User: The target is a stress-response A/B barrel domain-containing protein from Caryophyllales: MSTTTIEHIVLFNIKPTATTTQLSTMLTSLNSLTTLPMVLHLSAGKLHKNRSSSFSFTHILHSRYRTKQHLADYSSHPDHLSAVRTTVLPICDDLIAVDWVAENLDGPIGVNPGSAIRVQLIKLKQDVEEEKKGEVIQVISGLKGSFSGIEQLTVGENFSPERAKGFQICSIGVFGGIHELDSLELNSEIGNKKDKVRDSIDSLVIVDYVVPLSPSNRSG

The starting design is an 89-residue minibinder: MTEEELRKEIRRIVKNAYNQLWLSFAVYMRKAGEKNKEKYKEKFEKMLYKSALRRAEEEFAEEDKEVAKELIKEEVKKFLKENWEEVIQ

A model of the two together, with the target as the first chain:
Amino acid sequence: MSTTTIEHIVLFNIKPTATTTQLSTMLTSLNSLTTLPMVLHLSAGKLHKNRSSSFSFTHILHSRYRTKQHLADYSSHPDHLSAVRTTVLPICDDLIAVDWVAENLDGPIGVNPGSAIRVQLIKLKQDVEEEKKGEVIQVISGLKGSFSGIEQLTVGENFSPERAKGFQICSIGVFGGIHELDSLELNSEIGNKKDKVRDSIDSLVIVDYVVPLSPSNRSG
Amino acid sequence: MTEEELRKEIRRIVKNAYNQLWLSFAVYMRKAGEKNKEKYKEKFEKMLYKSALRRAEEEFAEEDKEVAKELIKEEVKKFLKENWEEVIQ
């Protein structure tokens, strides 16, 4: 049976003047949306690292759905609309949002607390042929076989172009923790495979996020 | 599909597209200031039309697509006329 999953990513540039209370309220409100019945996974938090020089992203929301209709139901849900209007809009300077289909999600649909994720968004050069998108996606999908530290990898073409700032190809790599993610930088096979498509790429967004640990059962 | 059925589905599609787009647009509007509101209404109408059209082309049979284009134009204009004050809050 197919394990098709819809990936949803929002990257936020939150105002540097936002107060600790405003940030806490935003994150609490966004993370509470995990209780909505169509949401299979949701985590929102401060980025561990933003590796992109072109954008000042500070925070992320990652969530997963069974179908495109379920994502639409989430987007239209009164709780989502209220959280975004009252807690995000006042302190957000910019954002990017992307959605893609993960056809064969290998492993759990939920990303465990303490796991690290790397989100990569790719914009291809304007004169690149349409067939190149497929080639880039295949190169990225093959990276899991090149590095055992990647526990789960999804990659696909964005299907929501209006908020994507021209970014077309999206991927998430899931790692056991930040140390495993950091060791990716040392893998020459990964670098060699990426070189195959480097000339077709106009720009990249790369951000790293560590899923926050669960609150204790009892504060004490 | 009958025209009545198409209009019902198109109303749903336009509302879904609006709900996905409005935060990005609201952030942009807030930075741009009050004097640019009419320019932004036109820009948002174009974005909403494009998003709704793309969704409709994925959902509707070929024989319905040309009729759907015109109905989407109508619905987007109607939706914004009815909801613009809410959008710009």

How does it sit on the target?

Advisor: Mostly through its first helix. Binder W22, L23, A26 and V27 cover a largely hydrophobic patch that includes target L81, V84, L89, C92 and L95. From the second helix, binder R54 and E58 form salt bridges with target E162 and K68, respectively. All structures and binding effects here are computed, not measured.

User: With that as the template, what does V27F+R30W do?

Advisor: In the first helix, V27 touches target C92 and D93, while R30 hydrogen-bonds to the target backbone at L89 and C92. The variant is predicted to bind far more weakly. Both rings reach target L89, but the binder shifts and loses its hydrogen bonds to target S76, suggesting too much bulk.

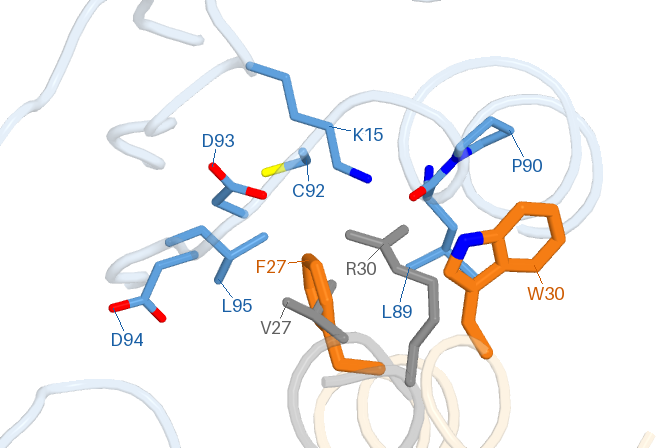
V27F+R30W near target L89, P90 and C92, with old side chains gray, new ones orange and target residues blue. Each close-up shows one of several predicted models, with close polar atoms joined by dashes; the text counts only contacts that most of the models share.

User: What about S24Q+V27I?

Advisor: S24, a turn before V27, rests against target L95 and R163. Predicted binding is about the same, so the template stays. Both new residues keep the old partners, so modest growth seems tolerated.

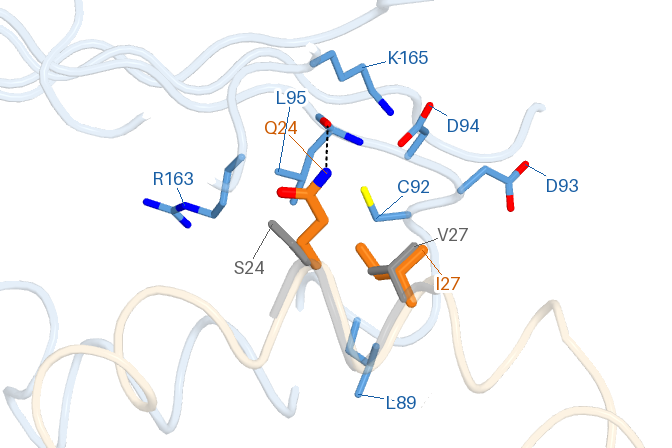
S24Q+V27I beside target C92, D93, L95 and R163.

User: And N19R+V27W?

Advisor: First-helix N19 hydrogen-bonds to target S76 and touches L81, while V27 sits by target C92. This pair is predicted to bind far more weakly. No reliable placement emerges, so crowding by the larger side chains is only a guess.

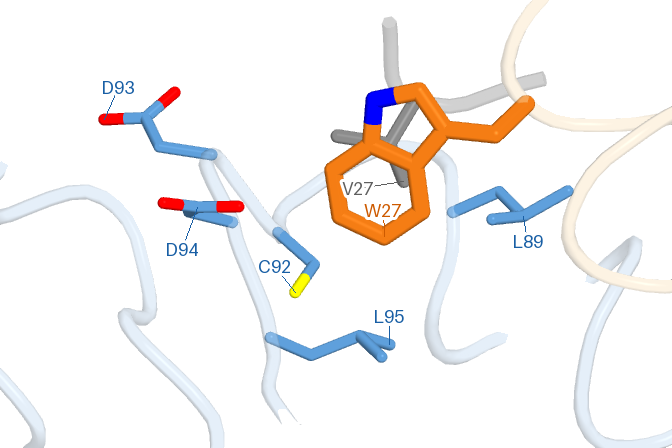
V27W with target L89, C92 and L95.

User: What happens with R30L+K31T?

Advisor: Both original residues hydrogen-bond to the target backbone, K31 at D93. Predicted binding is essentially unchanged, and neither replacement is kept. L30 leans on target L89, and T31 on target D93. That packing, plus relief of repulsion between R30 and target K15, may offset the lost bonds.

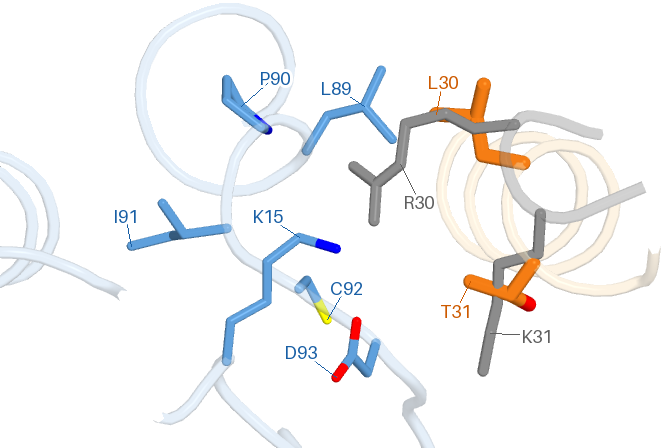
R30L+K31T near target K15, L89 and D93.

User: How about S51H+R54N, in the second helix?

Advisor: S51 touches target E162, and R54 pairs with that glutamate while contacting target P161 and the F159 backbone. The variant is predicted to bind about as tightly, leaving the template as it is. N54 only grazes target E162, but H51 hydrogen-bonds to it, perhaps compensating for the salt bridge.

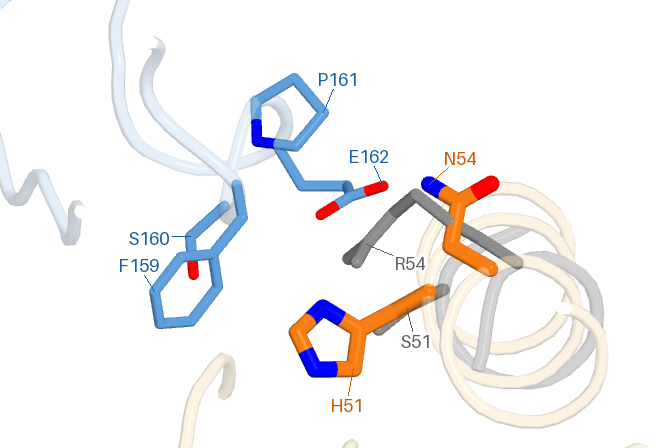
S51H+R54N beside target F159, P161 and E162.

User: And N19Q+Q89W?

Advisor: N19 bonds to target S76, while Q89, the binder's last residue, brushes target R85. The variant is predicted to bind more weakly. Binder W89 finds no lasting partner, and both Q19 and N16 lack the earlier hydrogen bonds to target S76. The longer amide may fit this spot less well.

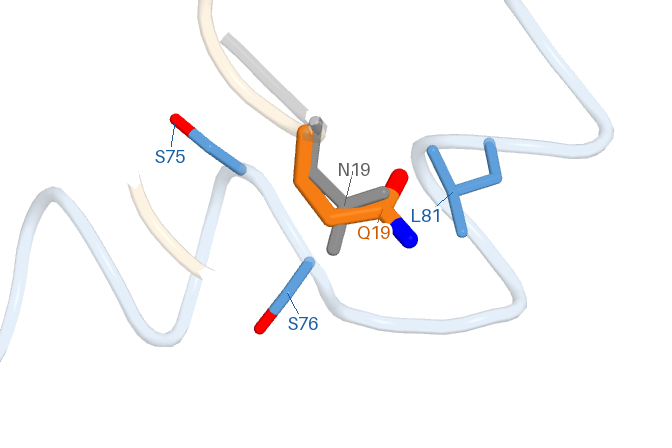
N19Q near target S75, S76 and L81.

User: What does N16Q+W22F do?

Advisor: In the first helix, N16 hydrogen-bonds to target S76, and W22 covers target L81, V84 and R85. This variant is predicted to bind more tightly and becomes the template. Q16 makes only glancing contacts, F22 lies against target R85 and L89, and binder L23 gains target V88. The smaller ring may seat the helix better, though neither replacement is tested alone.

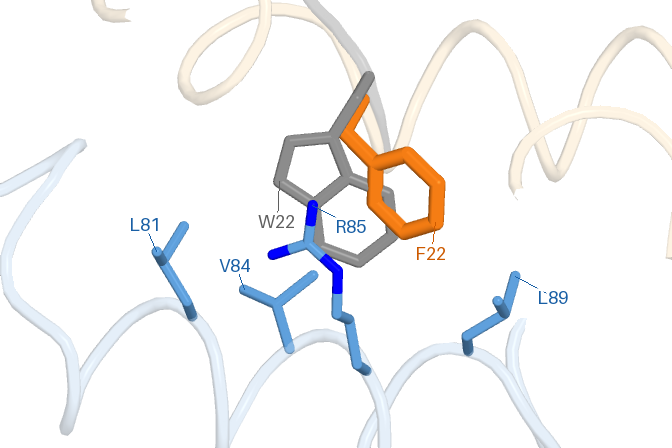
W22F among target L81, V84, R85 and L89.

User: What about Y28L+R55K?

Advisor: First-helix Y28 skims target D94, L95 and K165, and second-helix R55 skims target A72. Predicted binding holds steady, and the template is unchanged. Neither new residue keeps a stable contact, so these edge positions probably contribute little here.

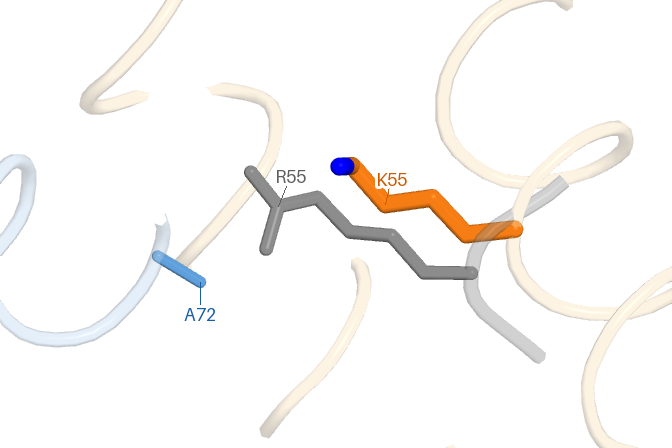
R55K near target A72.

User: And Q20I+L21K?

Advisor: Midway along the first helix, Q20 touches target S75 and bonds through its backbone to target R163, which L21 also contacts. The pair is predicted to bind far more weakly. I20 keeps the backbone bond, but K21 puts a positive charge beside target R163. Repulsion is plausible, although losing the glutamine may also matter.

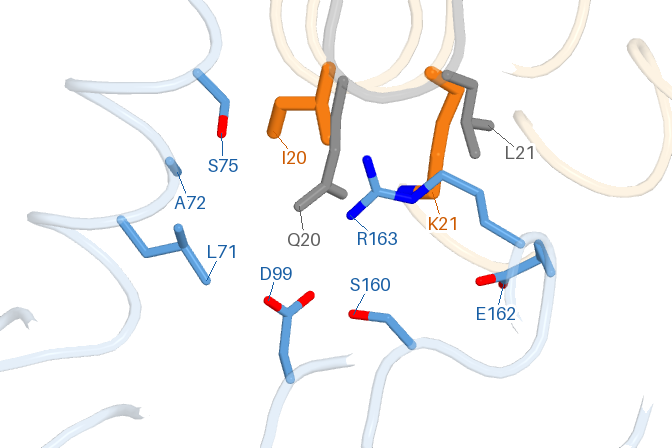
Q20I+L21K near target A72, S75, E162 and R163.

User: How does F22Y+R30V fare?

Advisor: F22 lies on target R85 and L89, and R30 bonds to the nearby target backbone. It is predicted to bind more weakly. Y22 hydrogen-bonds to target R85 but leaves L89, and V30 loses steady contact. Since leucine at 30 reaches target L89 and is tolerated, uncovering that residue may be the cost.

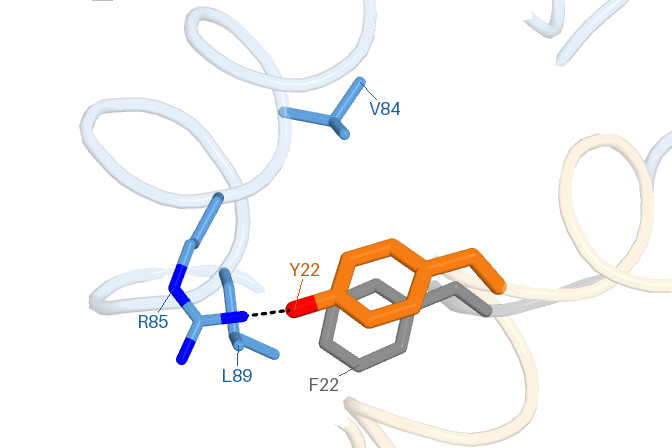
F22Y beside target V84, R85 and L89.

User: What about S24V+E58D?

Advisor: In this template, S24 touches target R163 and E58 pairs with target K68. There is no appreciable change in predicted binding, so neither is adopted. V24 adds contact with target L95, and D58 keeps the salt bridge, suggesting that either acid can serve.

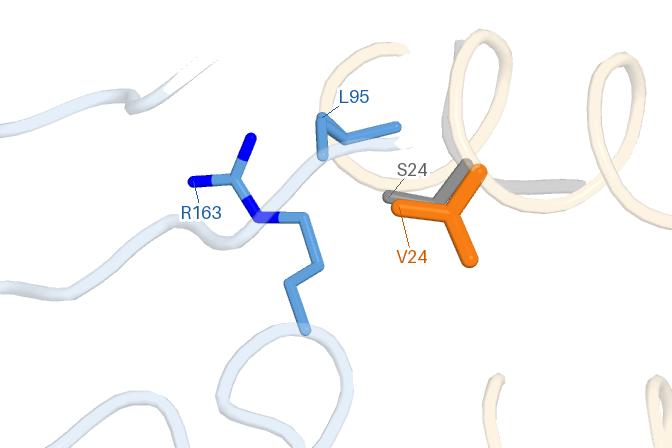
S24V with target L95 and R163.

User: And F22V+R55L?

Advisor: F22 covers target R85 and L89, whereas R55 hardly reaches target A72. This variant is predicted to bind more weakly. V22 only brushes target L81 and R85, and L55 has no steady partner. Valine is probably too short to stand in for the ring.

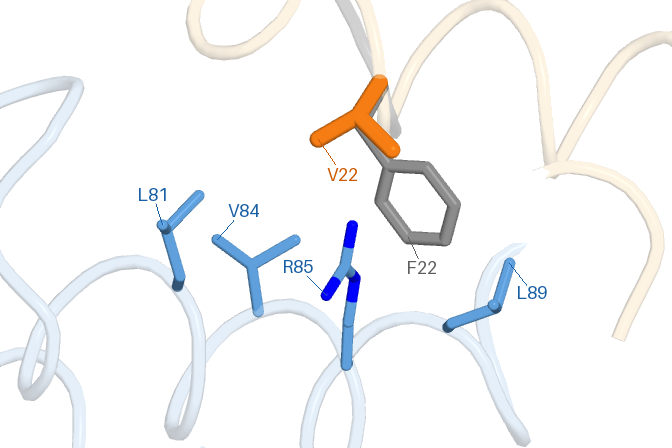
F22V near target L81, R85 and L89.

User: What does N19M+V27Q do?

Advisor: N19 rests on target S76 and L81, and V27 on target C92 and L95. The result is predicted to bind far more weakly, with no dependable bound arrangement to explain why. A polar amide at 27 may suit that hydrophobic patch poorly, but M19 could also contribute.

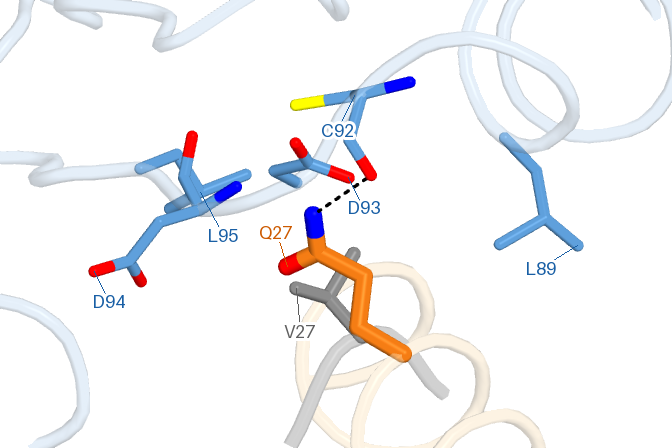
V27Q with target C92, D93 and L95.

User: How about K15M+A26V?

Advisor: In the first helix, binder K15 has no steady partner, and A26 touches target L89. The variant is predicted to bind more tightly and becomes the template. M15 reaches target S76, V26 stays on target L89, and Q16 gains a hydrogen bond to target D73, although R30 loses its bonds to the target backbone. Added nonpolar packing may explain the gain, which cannot be assigned to either replacement alone.

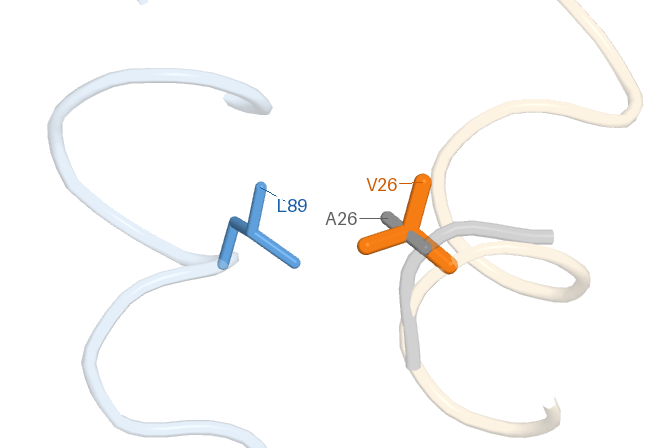
A26V beside target L89.

User: And L21Y+R54V?

Advisor: L21 contacts target R163, while R54 lies on target P161 and pairs with E162. This combination is predicted to bind far more weakly. Y21 touches target E162 and R163, but V54 loses contact. An uncompensated salt bridge loss may be responsible, possibly along with tyrosine's bulk.

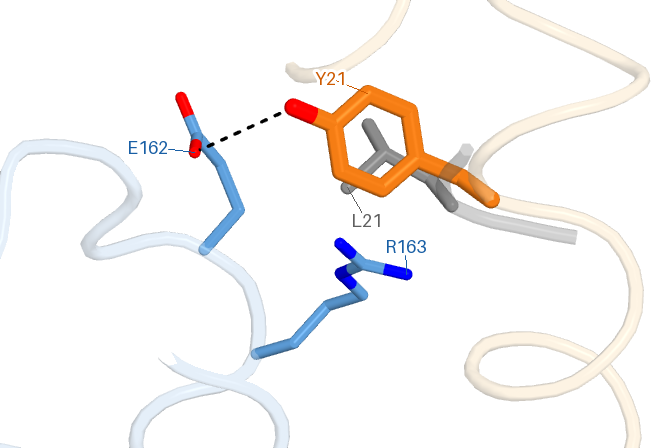
L21Y near target E162 and R163.

User: What happens with V26I+R54Y?

Advisor: V26 meets target L89, and R54 holds its salt bridge to target E162. The variant is predicted to bind far more weakly. I26 keeps its partner, but Y54 lies against target F159 instead. Giving up target E162 again looks costly, though the larger I26 may share the blame.

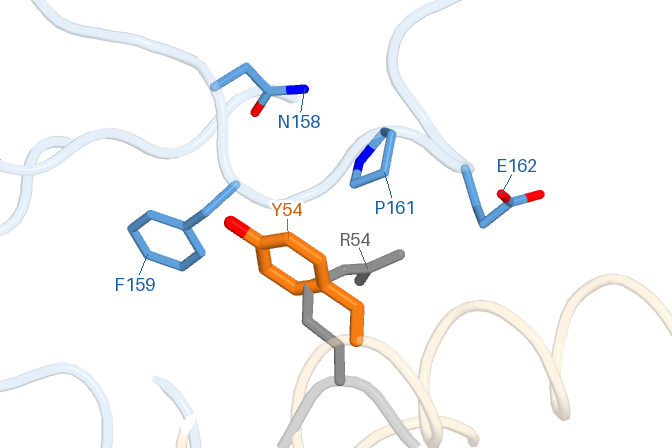
R54Y near target F159, P161 and E162.

User: Which design comes out best overall?

Advisor: The template carrying K15M+N16Q+W22F+A26V, which is predicted to bind far more tightly than the start, with a confidently modelled interface: MTEEELRKEIRRIVMQAYNQLFLSFVVYMRKAGEKNKEKYKEKFEKMLYKSALRRAEEEFAEEDKEVAKELIKEEVKKFLKENWEEVIQ

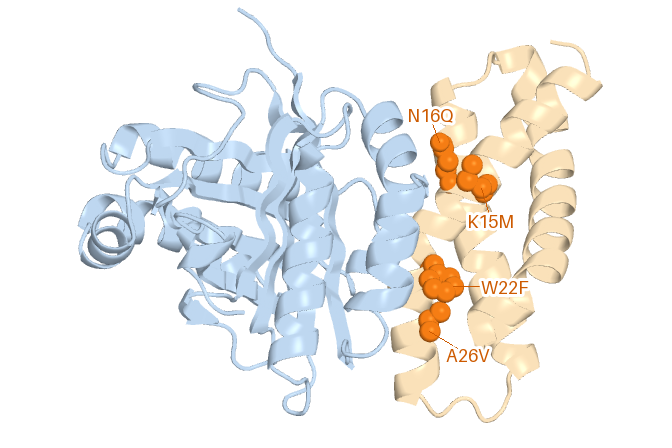
The whole final complex, with the target pale blue, the binder pale orange and side chains that differ from the start as orange spheres.

User: What does this target want from a binder?

Advisor: The predictions favor a helix with a closely fitted hydrophobic face: binder F22, L23, V26 and V27 over target V84, V88, L89, C92 and L95. Phenylalanine is favored at 22, and valine or isoleucine at 27. Alongside them, binder M15, Q16 and N19 meet the target helix around D73 and S76, while Q20, L21 and S24 surround target R163.

They also favor complementary charges at the rim, with binder K31 facing target D94, an acid at 58 facing target K68, and R54 facing target E162. Losing that arginine is tolerated only in the variant where H51 bonds to the same glutamate.

Because replacements come in pairs, individual effects remain inferences. Still, the predictions argue against aromatic or polar residues at 27, longer side chains at 19, valine or tyrosine at 22, a positive charge at 21, and leaving target E162 without a polar partner.